# Side-chain swaps in a minibinder against a bS18 acetyltransferase

The target is [ribosomal protein bS18]-alanine N-acetyltransferase from Actinobacillus delphinicola.

Target sequence: MLEIRELKEEDMEQIFSIEEKAHLVPWSLGILKNSQGKNYCNLLLKDDENPVGFAICQKVLDEATLLNIAIDPVAQQHGNGTFLLNALLKRLKDEGIVTVWLEVRVTNEKAIHLYKKLQFEEKGKRKNYYPLPDGGREDAFVMARDLTS

Starting binder sequence: MKIKFSEEELEEMYEEVYQALEDLEELYKNGEISEDDYRFFKAQHERNMEIVERKMEEYLESQ

Modelled complex:
């Protein structure tokens, strides 16, 4: 059974394992631990008692930025990313957030497709934003979703 | 759900983001943060400043 709850400090080691498996160049544990607090809306996705995904989102005034979202590879392709993101957007809207921003690697066609289905629109591009494993970098699309409609 | 912010709220947020950027630059100068982590936090704080500056501009236009 899928459940969503607030991501907490005690979850950081477990979600670091998911982060390392899910992303091309994972965040450090330090970044994960620093990405929490009063101005964050962070969610943990569990299947029964097992963490299978998370989202980290920072709020500034009435806007928010989805900084990271990851689903454990073993749980991917089952709509879990959509389920988690929809729950995040609902909570943000309920808190009075009017715009949600994100960045996504220009090569991540699957994520871009998902974000467009969830009514995110491309707003711009950041050059050489994301690191690559070999030391290079790639561009990011900047996308946003209007929550007032 | 539209939130209207006072000049004081906007100024406080501006100062908070500005201080975060200055603290980050100090960490970078001291070699206390990796290049990738620095780029990450710098971009994060710059996005936050973009939001604050836009809201401040809206406030000034409403005066």
């Amino acid at each position: 059974m899928l459940e969503i709850r607030e991501l907490k400090e005690e979850d950081m080691e477990q979600i670091f394992s998911i982060e390392e498996k899910a992303h091309l160049v994972p965040w450090s544990l330090g970044i994960l631990k620093n990405s929490q607090g009063k101005n964050y809306c962070n969610l943990l996705l569990k299947d029964d008692e097992n963490p299978v995904g998370f989202a980290i989102c920072q709020k500034v005034l009435d806007e928010a930025t989805l900084l990271n979202i990851a689903i454990d590879p073993v749980a991917q392709q089952h709509g879990n990313g959509t389920f988690l993101l929809n729950a995040l957007l609902k909570r943000l809207k309920d808190e009075g957030i009017v715009t949600v921003w994100l960045e996504v690697r220009v090569t991540n066609e699957k994520a871009i497709h998902l974000y467009k289905k969830l009514q995110f629109e491309e707003k711009g591009k950041r050059k050489n934003y994301y690191p690559l494993p070999d030391g290079g970098r790639e561009d990011a699309f900047v996308m946003a979703r209007d929550l007032t409609s | 759900m539209k939130i209207k912010f006072s000049e004081e709220e906007l100024e406080e947020m501006y100062e908070e983001v500005y201080q975060a950027l200055e603290d980050l630059e100090e960490l970078y100068k001291n070699g206390e943060i990796s290049e990738d982590d620095y780029r990450f936090f710098k971009a994060q704080h710059e996005r936050n400043m973009e939001i604050v500056e836009r809201k401040m501009e809206e406030y000034l236009e409403s005066q």

Every structure and binding outcome here comes from computation rather than experiment.

## Ala43 to Trp, Gln44 to Leu, Asn48 to Tyr

In this variant, predicted recognition of the target is poorer than for the starting design, our reference. All three sites lie on the binder's second helix. Trp43 adds packing on target Leu67, but Leu44 and Tyr48 give up hydrogen bonds to target Gln58, and Leu44 also loses target Tyr40. Leaving those polar groups unpartnered may outweigh the added packing.

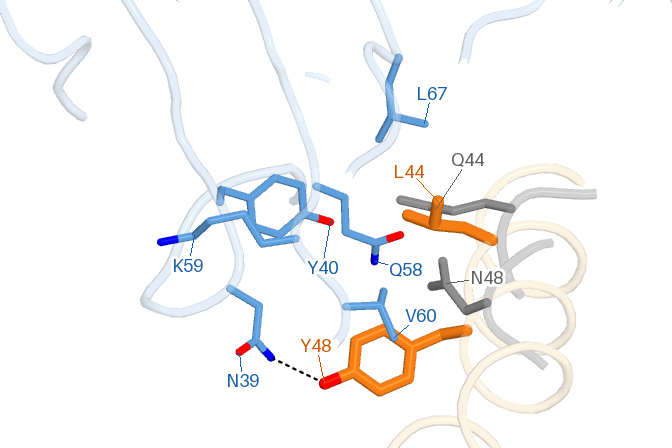
Gln44 to Leu and Asn48 to Tyr near target Tyr40, Gln58 and Val60, with old side chains gray, new ones orange and target residues blue. Throughout, dashed lines are the polar contacts of just the one model drawn; the discussion ignores those that don't recur across predictions.

## Leu24 to Asn, Glu32 to Thr, Asp36 to Tyr

With these swaps, predicted binding goes up, and the variant becomes the reference. Asp36, on the second helix, paired with target Arg137. Tyr36 instead lies against target Val25, Trp27 and Ile31 and hydrogen-bonds to the backbone of target Pro26. Covering that nonpolar patch plausibly helps, although the other swaps, which make no steady target contact, could contribute.

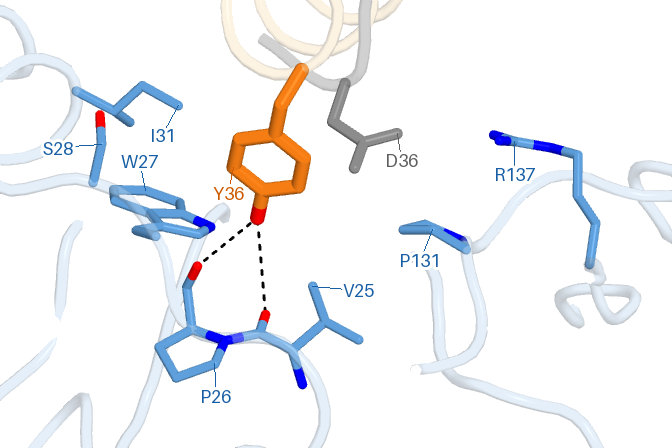
Asp36 to Tyr, with target Val25, Pro26, Trp27, Ile31 and Arg137.

## Phe5 to Tyr, Asp37 to Tyr, Phe40 to Glu

The prediction here is that binding is down. Tyr5, in a binder loop, adds a hydrogen bond to the backbone of target Asp62, while Tyr37 trades one with target Ser28 for one with target Asn34. Glu40 hydrogen-bonds to target Trp27, but puts a charge where phenylalanine covered that ring and target Ile31, a likely cost.

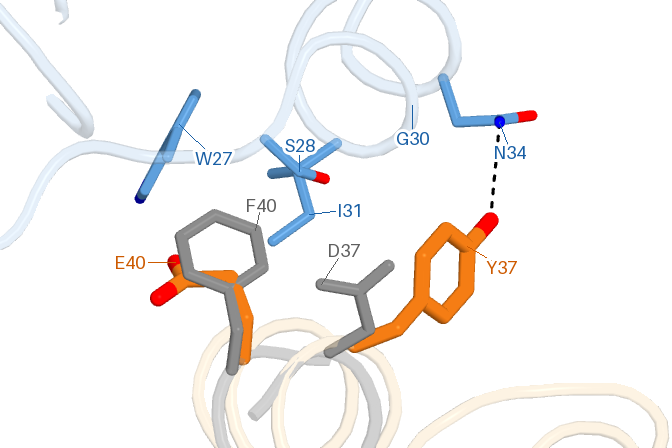
Asp37 to Tyr and Phe40 to Glu, with target Trp27, Ser28, Ile31 and Asn34.

## Phe40 to Met, Glu50 to Phe, Arg54 to Ala

There is reason to expect weaker binding from this variant. Met40 still rests on target Trp27 and Ile31. Farther along the helix, Glu50 and Arg54 formed salt bridges with target Arg126 and Glu63, respectively, and neither replacement holds a steady contact. The missing charge pairs may explain the drop.

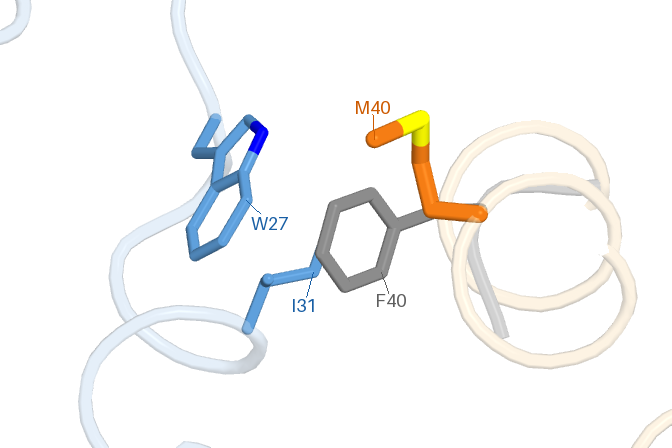
Phe40 to Met beside target Trp27 and Ile31.

## Tyr36 to Val, Ala43 to Tyr, Arg47 to Tyr

This variant is predicted to bind about as tightly as the reference, which stays. Val36 lets go of the target, and Tyr47 keeps only its packing on target Thr65, losing the salt bridge to target Glu103 and hydrogen bond to target Tyr129. Perhaps Tyr43 compensates by laying a ring against that tyrosine, or perhaps binder Glu16 does, by newly engaging target Lys38 and Asn39.

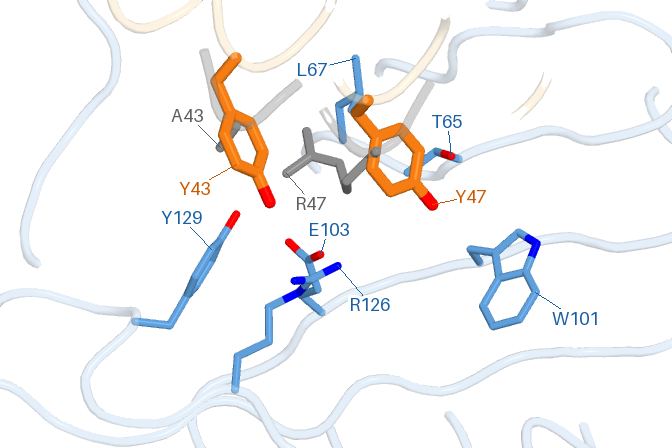
Arg47 to Tyr and Ala43 to Tyr, with target Thr65, Glu103 and Tyr129.

## Arg47 to Leu, Ile51 to Val, Lys55 to Arg

Predicted recognition is far poorer in this variant. Leu47 only grazes target Glu103 and Tyr129, which arginine gripped. Val51 still touches target Val60 and Glu63, while Arg55 keeps its salt bridges to target Asp62 and Glu63 but no longer packs against the latter. The previous variant tolerated losing Arg47, so its charge alone seems an incomplete explanation.

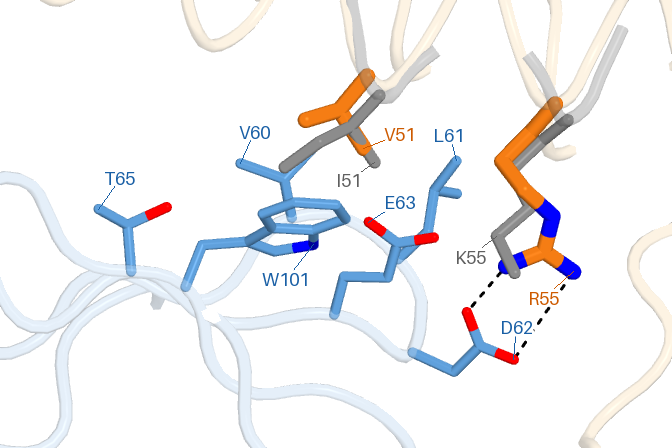
Lys55 to Arg and Ile51 to Val, with target Val60, Leu61, Asp62 and Glu63.

## Met13 to Ile, Tyr36 to Ser, Lys55 to Arg

These swaps send predicted binding down. On the binder's first helix, Ile13 keeps target Leu61 but loses target Val60. Ser36 leaves the patch around target Trp27, and Arg55 again sheds its packing on target Glu63. Thinner packing across several sites is the likely cause.

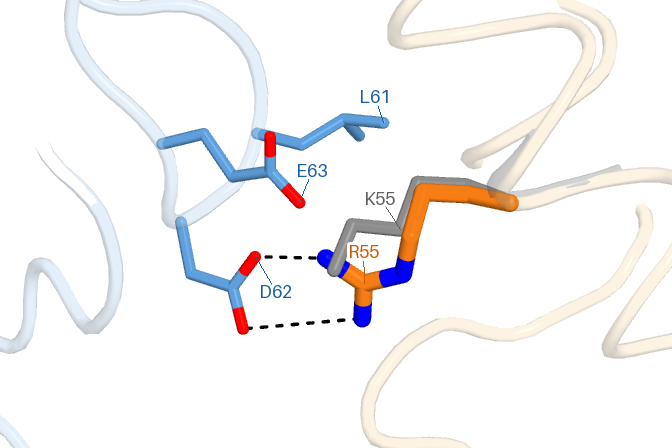
Lys55 to Arg beside target Leu61, Asp62 and Glu63.

## Gln44 to Ser, Arg54 to Met, Lys55 to Met

The computed call is that binding is sharply down. Ser44 keeps the hydrogen bond to target Gln58 but loses target Tyr40. The methionines remove the salt bridges to target Asp62 and Glu63, although Met55 preserves lysine's packing. That acidic pair appears to need a positive partner, which a greasy chain cannot supply.

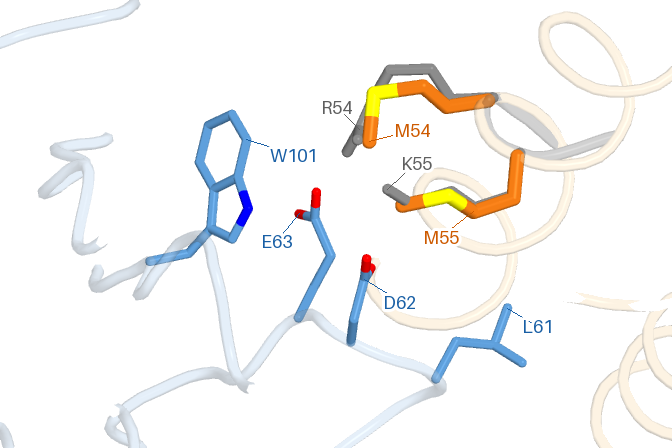
Lys55 to Met and Arg54 to Met, with target Leu61, Asp62 and Glu63.

## Glu16 to Asp, Ile51 to Val, Leu60 to Ala

We can expect this variant to bind more weakly. Binder positions 16 and 60 have no steady target contact before or after, and Val51 keeps isoleucine's partners, target Val60 and Glu63. The contacts do not explain the loss.

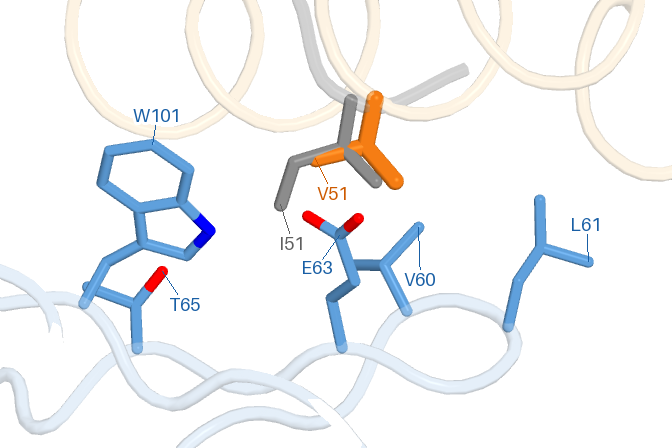
Ile51 to Val beside target Val60 and Glu63.

## Glu16 to Asp, Asp37 to Phe, Ile51 to Trp

This variant is predicted to bind far less tightly than the reference. Asp16 gains a hydrogen bond to target Asn39, but Phe37 forfeits the one to target Ser28, and Trp51 loses touch with target Val60. The whole binder shifts, pulling its Tyr36 and Phe40 off target Ile31, which suggests that the new rings are too bulky to fit.

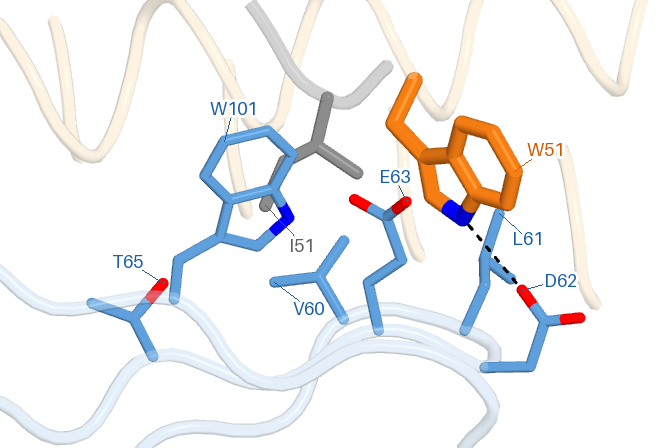
Ile51 to Trp beside target Val60 and Glu63.

## Tyr36 to Ile, Ala43 to Phe, Ile51 to Val

Predicted recognition is better in this variant, which becomes the reference. Ile36 makes no steady contact, so tyrosine's packing there proves dispensable, and Val51 keeps the same partners. Phe43 reaches target Arg126 as well as Tyr129, both good neighbors for an aromatic ring. Meanwhile binder Glu16 engages target Lys38 and Asn39, and binder Gln44 loses its hydrogen bonds. Phe43 is a plausible source of the gain, but no variant isolates it.

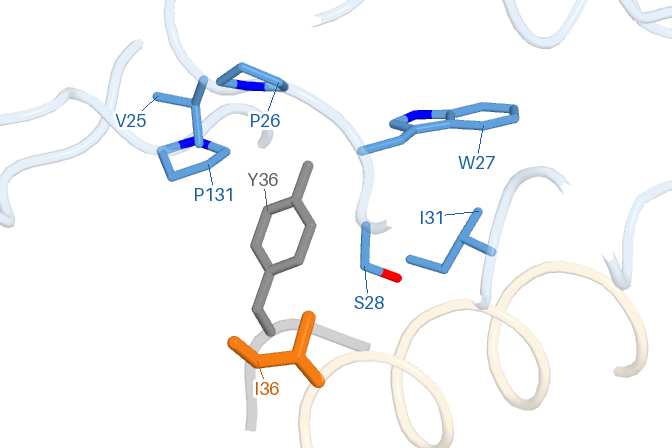
Tyr36 to Ile near target Val25, Trp27 and Ile31.

## Glu16 to Asp, Glu26 to Arg, Gln44 to His

Predicted binding goes down steeply with these swaps. The shorter Asp16 holds the salt bridge to target Lys38 but misses target Asn39. Position 26 stays out of contact, and His44 settles against target Leu67, which glutamine only brushed. These modest changes hardly account for so large a drop.

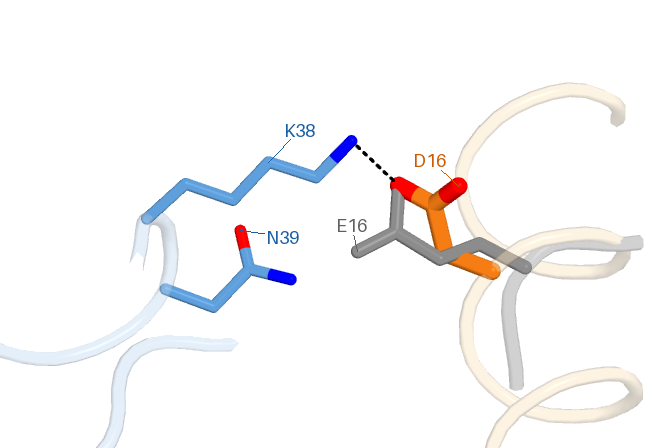
Glu16 to Asp beside target Lys38 and Asn39.

## Glu8 to Ala, Arg39 to Glu, Gln44 to His

Here the prediction is that binding is down. Binder positions 8 and 39 make no steady target contact with either side chain, and His44 again leans on target Leu67. A rigid ring may suit this spot less than flexible glutamine, though the charge changes could also matter.

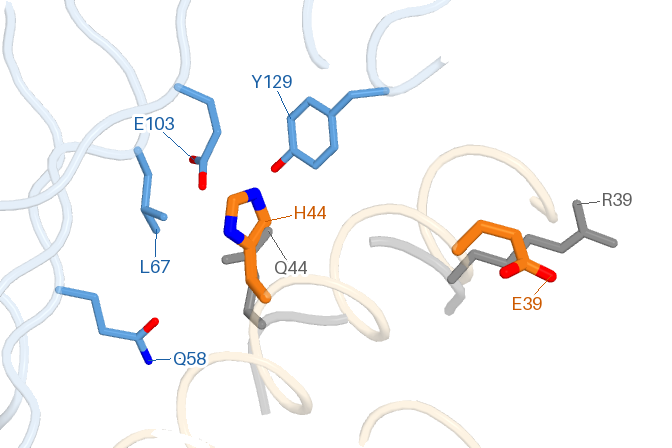
Gln44 to His and Arg39 to Glu, with target Gln58, Leu67 and Tyr129.

## Glu7 to Gln, Glu16 to Asp, Gln44 to His

There is reason to expect much weaker binding from this combination. Position 7 stays clear of the target, Asp16 keeps both of glutamate's partners, and His44 touches target Leu67 and hydrogen-bonds to target Tyr129. The contacts offer no explanation, but Asp16 and His44 have now twice appeared together in a large predicted loss.

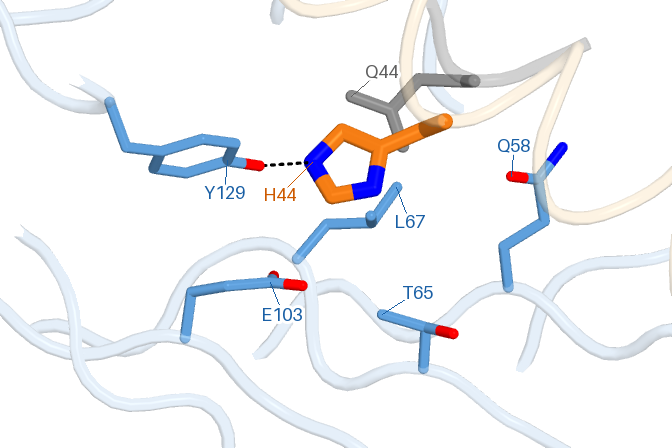
Gln44 to His, with target Gln58, Leu67 and Tyr129.

## Glu16 to Asp, Ile36 to Tyr, Lys55 to Arg

This variant is predicted to hold the target far less tightly than the reference. The restored Tyr36 reaches only target Ile31, without its earlier backbone hydrogen bond. Asp16 misses target Asn39, and Arg55 loses packing on target Glu63. Conserving charge, it seems, need not conserve fit.

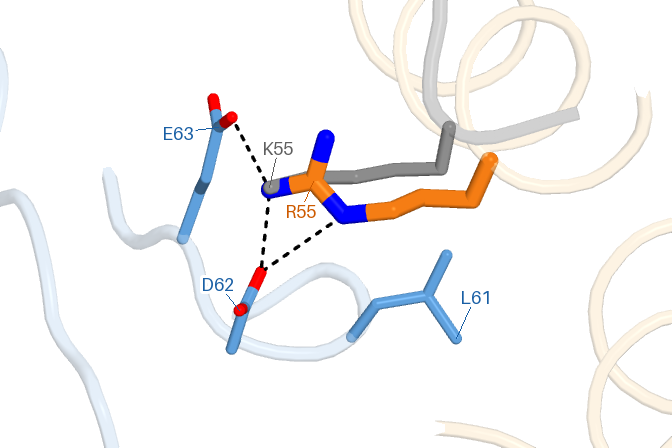
Lys55 to Arg, with target Leu61, Asp62 and Glu63.

## Asp37 to Glu, Arg54 to Gln, Lys55 to Arg

In this variant, predicted recognition is poorer. The longer Glu37 touches target Gly30 and Ile31 but drops the hydrogen bond to target Ser28, and neutral Gln54 loses the salt bridge to target Glu63. Arg55 retains all of lysine's contacts this time, so the other two swaps are the more visible suspects.

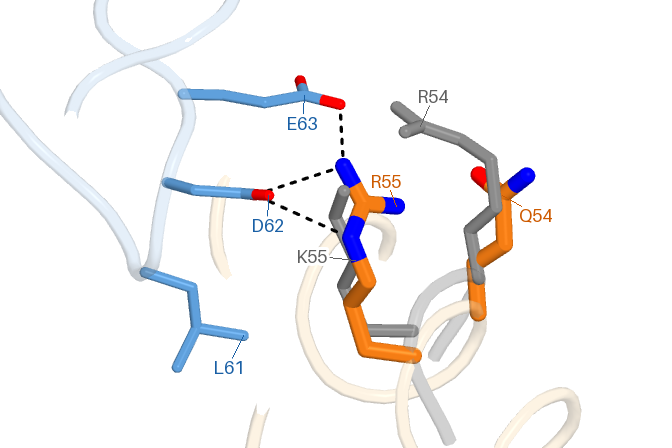
Lys55 to Arg and Arg54 to Gln, facing target Asp62 and Glu63.

## Leu10 to Gln, Glu16 to Met, Asn48 to Thr

Predicted binding falls a long way with these swaps. Gln10 leaves target Leu61, Met16 loses target Lys38 and Asn39, and Thr48 stays against target Val60 without hydrogen-bonding to target Gln58. Binder Gln44 regains its hydrogen bonds, apparently too little to offset losses on both helices.

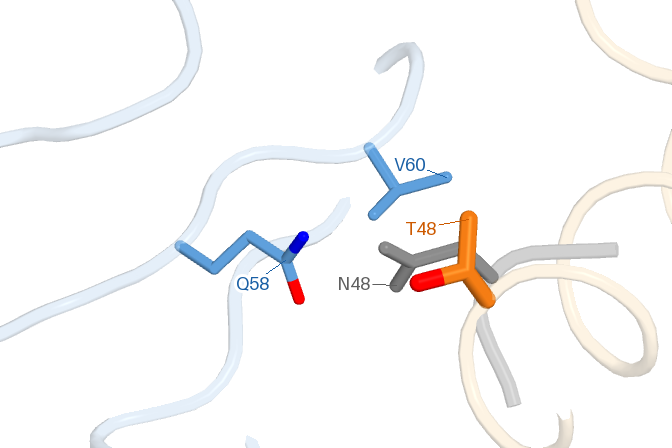
Asn48 to Thr beside target Gln58 and Val60.

## Leu10 to Ser, Phe41 to Trp, Arg54 to Leu

The computed call is that binding is down. Ser10 still touches target Leu61, and Trp41 adds target Ser35 to phenylalanine's partners, target Ile31 and Asn34. Leu54 cannot pair with target Glu63, a likely cost, since every variant lacking Arg54 fares worse.

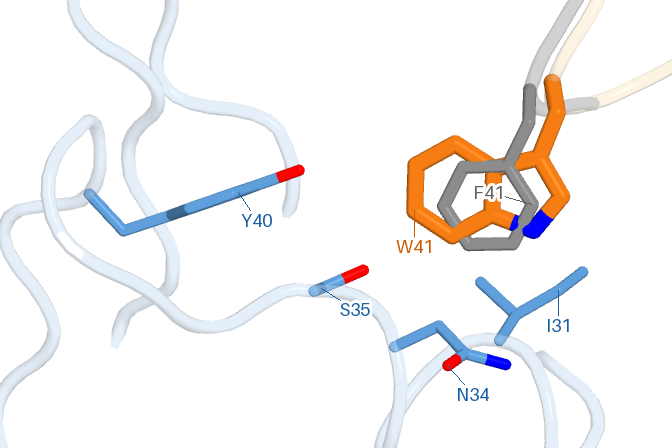
Phe41 to Trp, with target Ile31, Asn34 and Ser35.

## The final design and the target's preferences

The best design carries Leu24 to Asn, Glu32 to Thr, Asp36 to Ile (by way of Tyr), Ala43 to Phe and Ile51 to Val. It is predicted to bind far better than the start, with a confidently modelled interface.

Final binder sequence: MKIKFSEEELEEMYEEVYQALEDNEELYKNGTISEIDYRFFKFQHERNMEVVERKMEEYLESQ

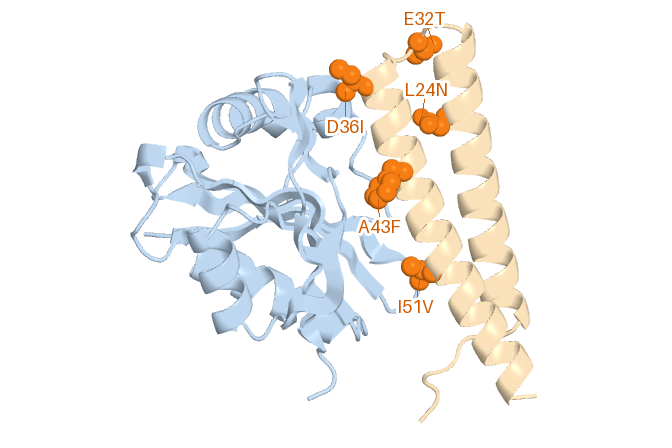
The final complex, with the target pale blue, the binder pale orange and side chains that differ from the start as orange spheres.

Because the swaps come in groups, each preference is an inference. The predictions favor nonpolar cover from binder Phe5, Leu10 and Met13 on target Leu61, Phe40 and Phe41 around target Ile31, and a compact branched residue at 51 on target Val60. Phenylalanine at 43 suits target Arg126 and Tyr129, while position 36 needs no steady contact.

Among polar contacts, they favor binder Arg54 and Lys55 facing the target's acidic Asp62 and Glu63, Glu16 reaching target Lys38 and Asn39, Asp37 bonding to target Ser28, and Asn48 bonding to target Gln58. Binder Arg47 pairs with target Glu103, though tyrosine is tolerated there in one combination.

The predictions argue against neutralizing binder positions 54 and 55, or placing a charge at 40, histidine at 44, leucine at 47 or tryptophan at 51. Even conservative swaps deserve caution: Glu16 to Asp and Lys55 to Arg appear only in variants predicted to bind more weakly.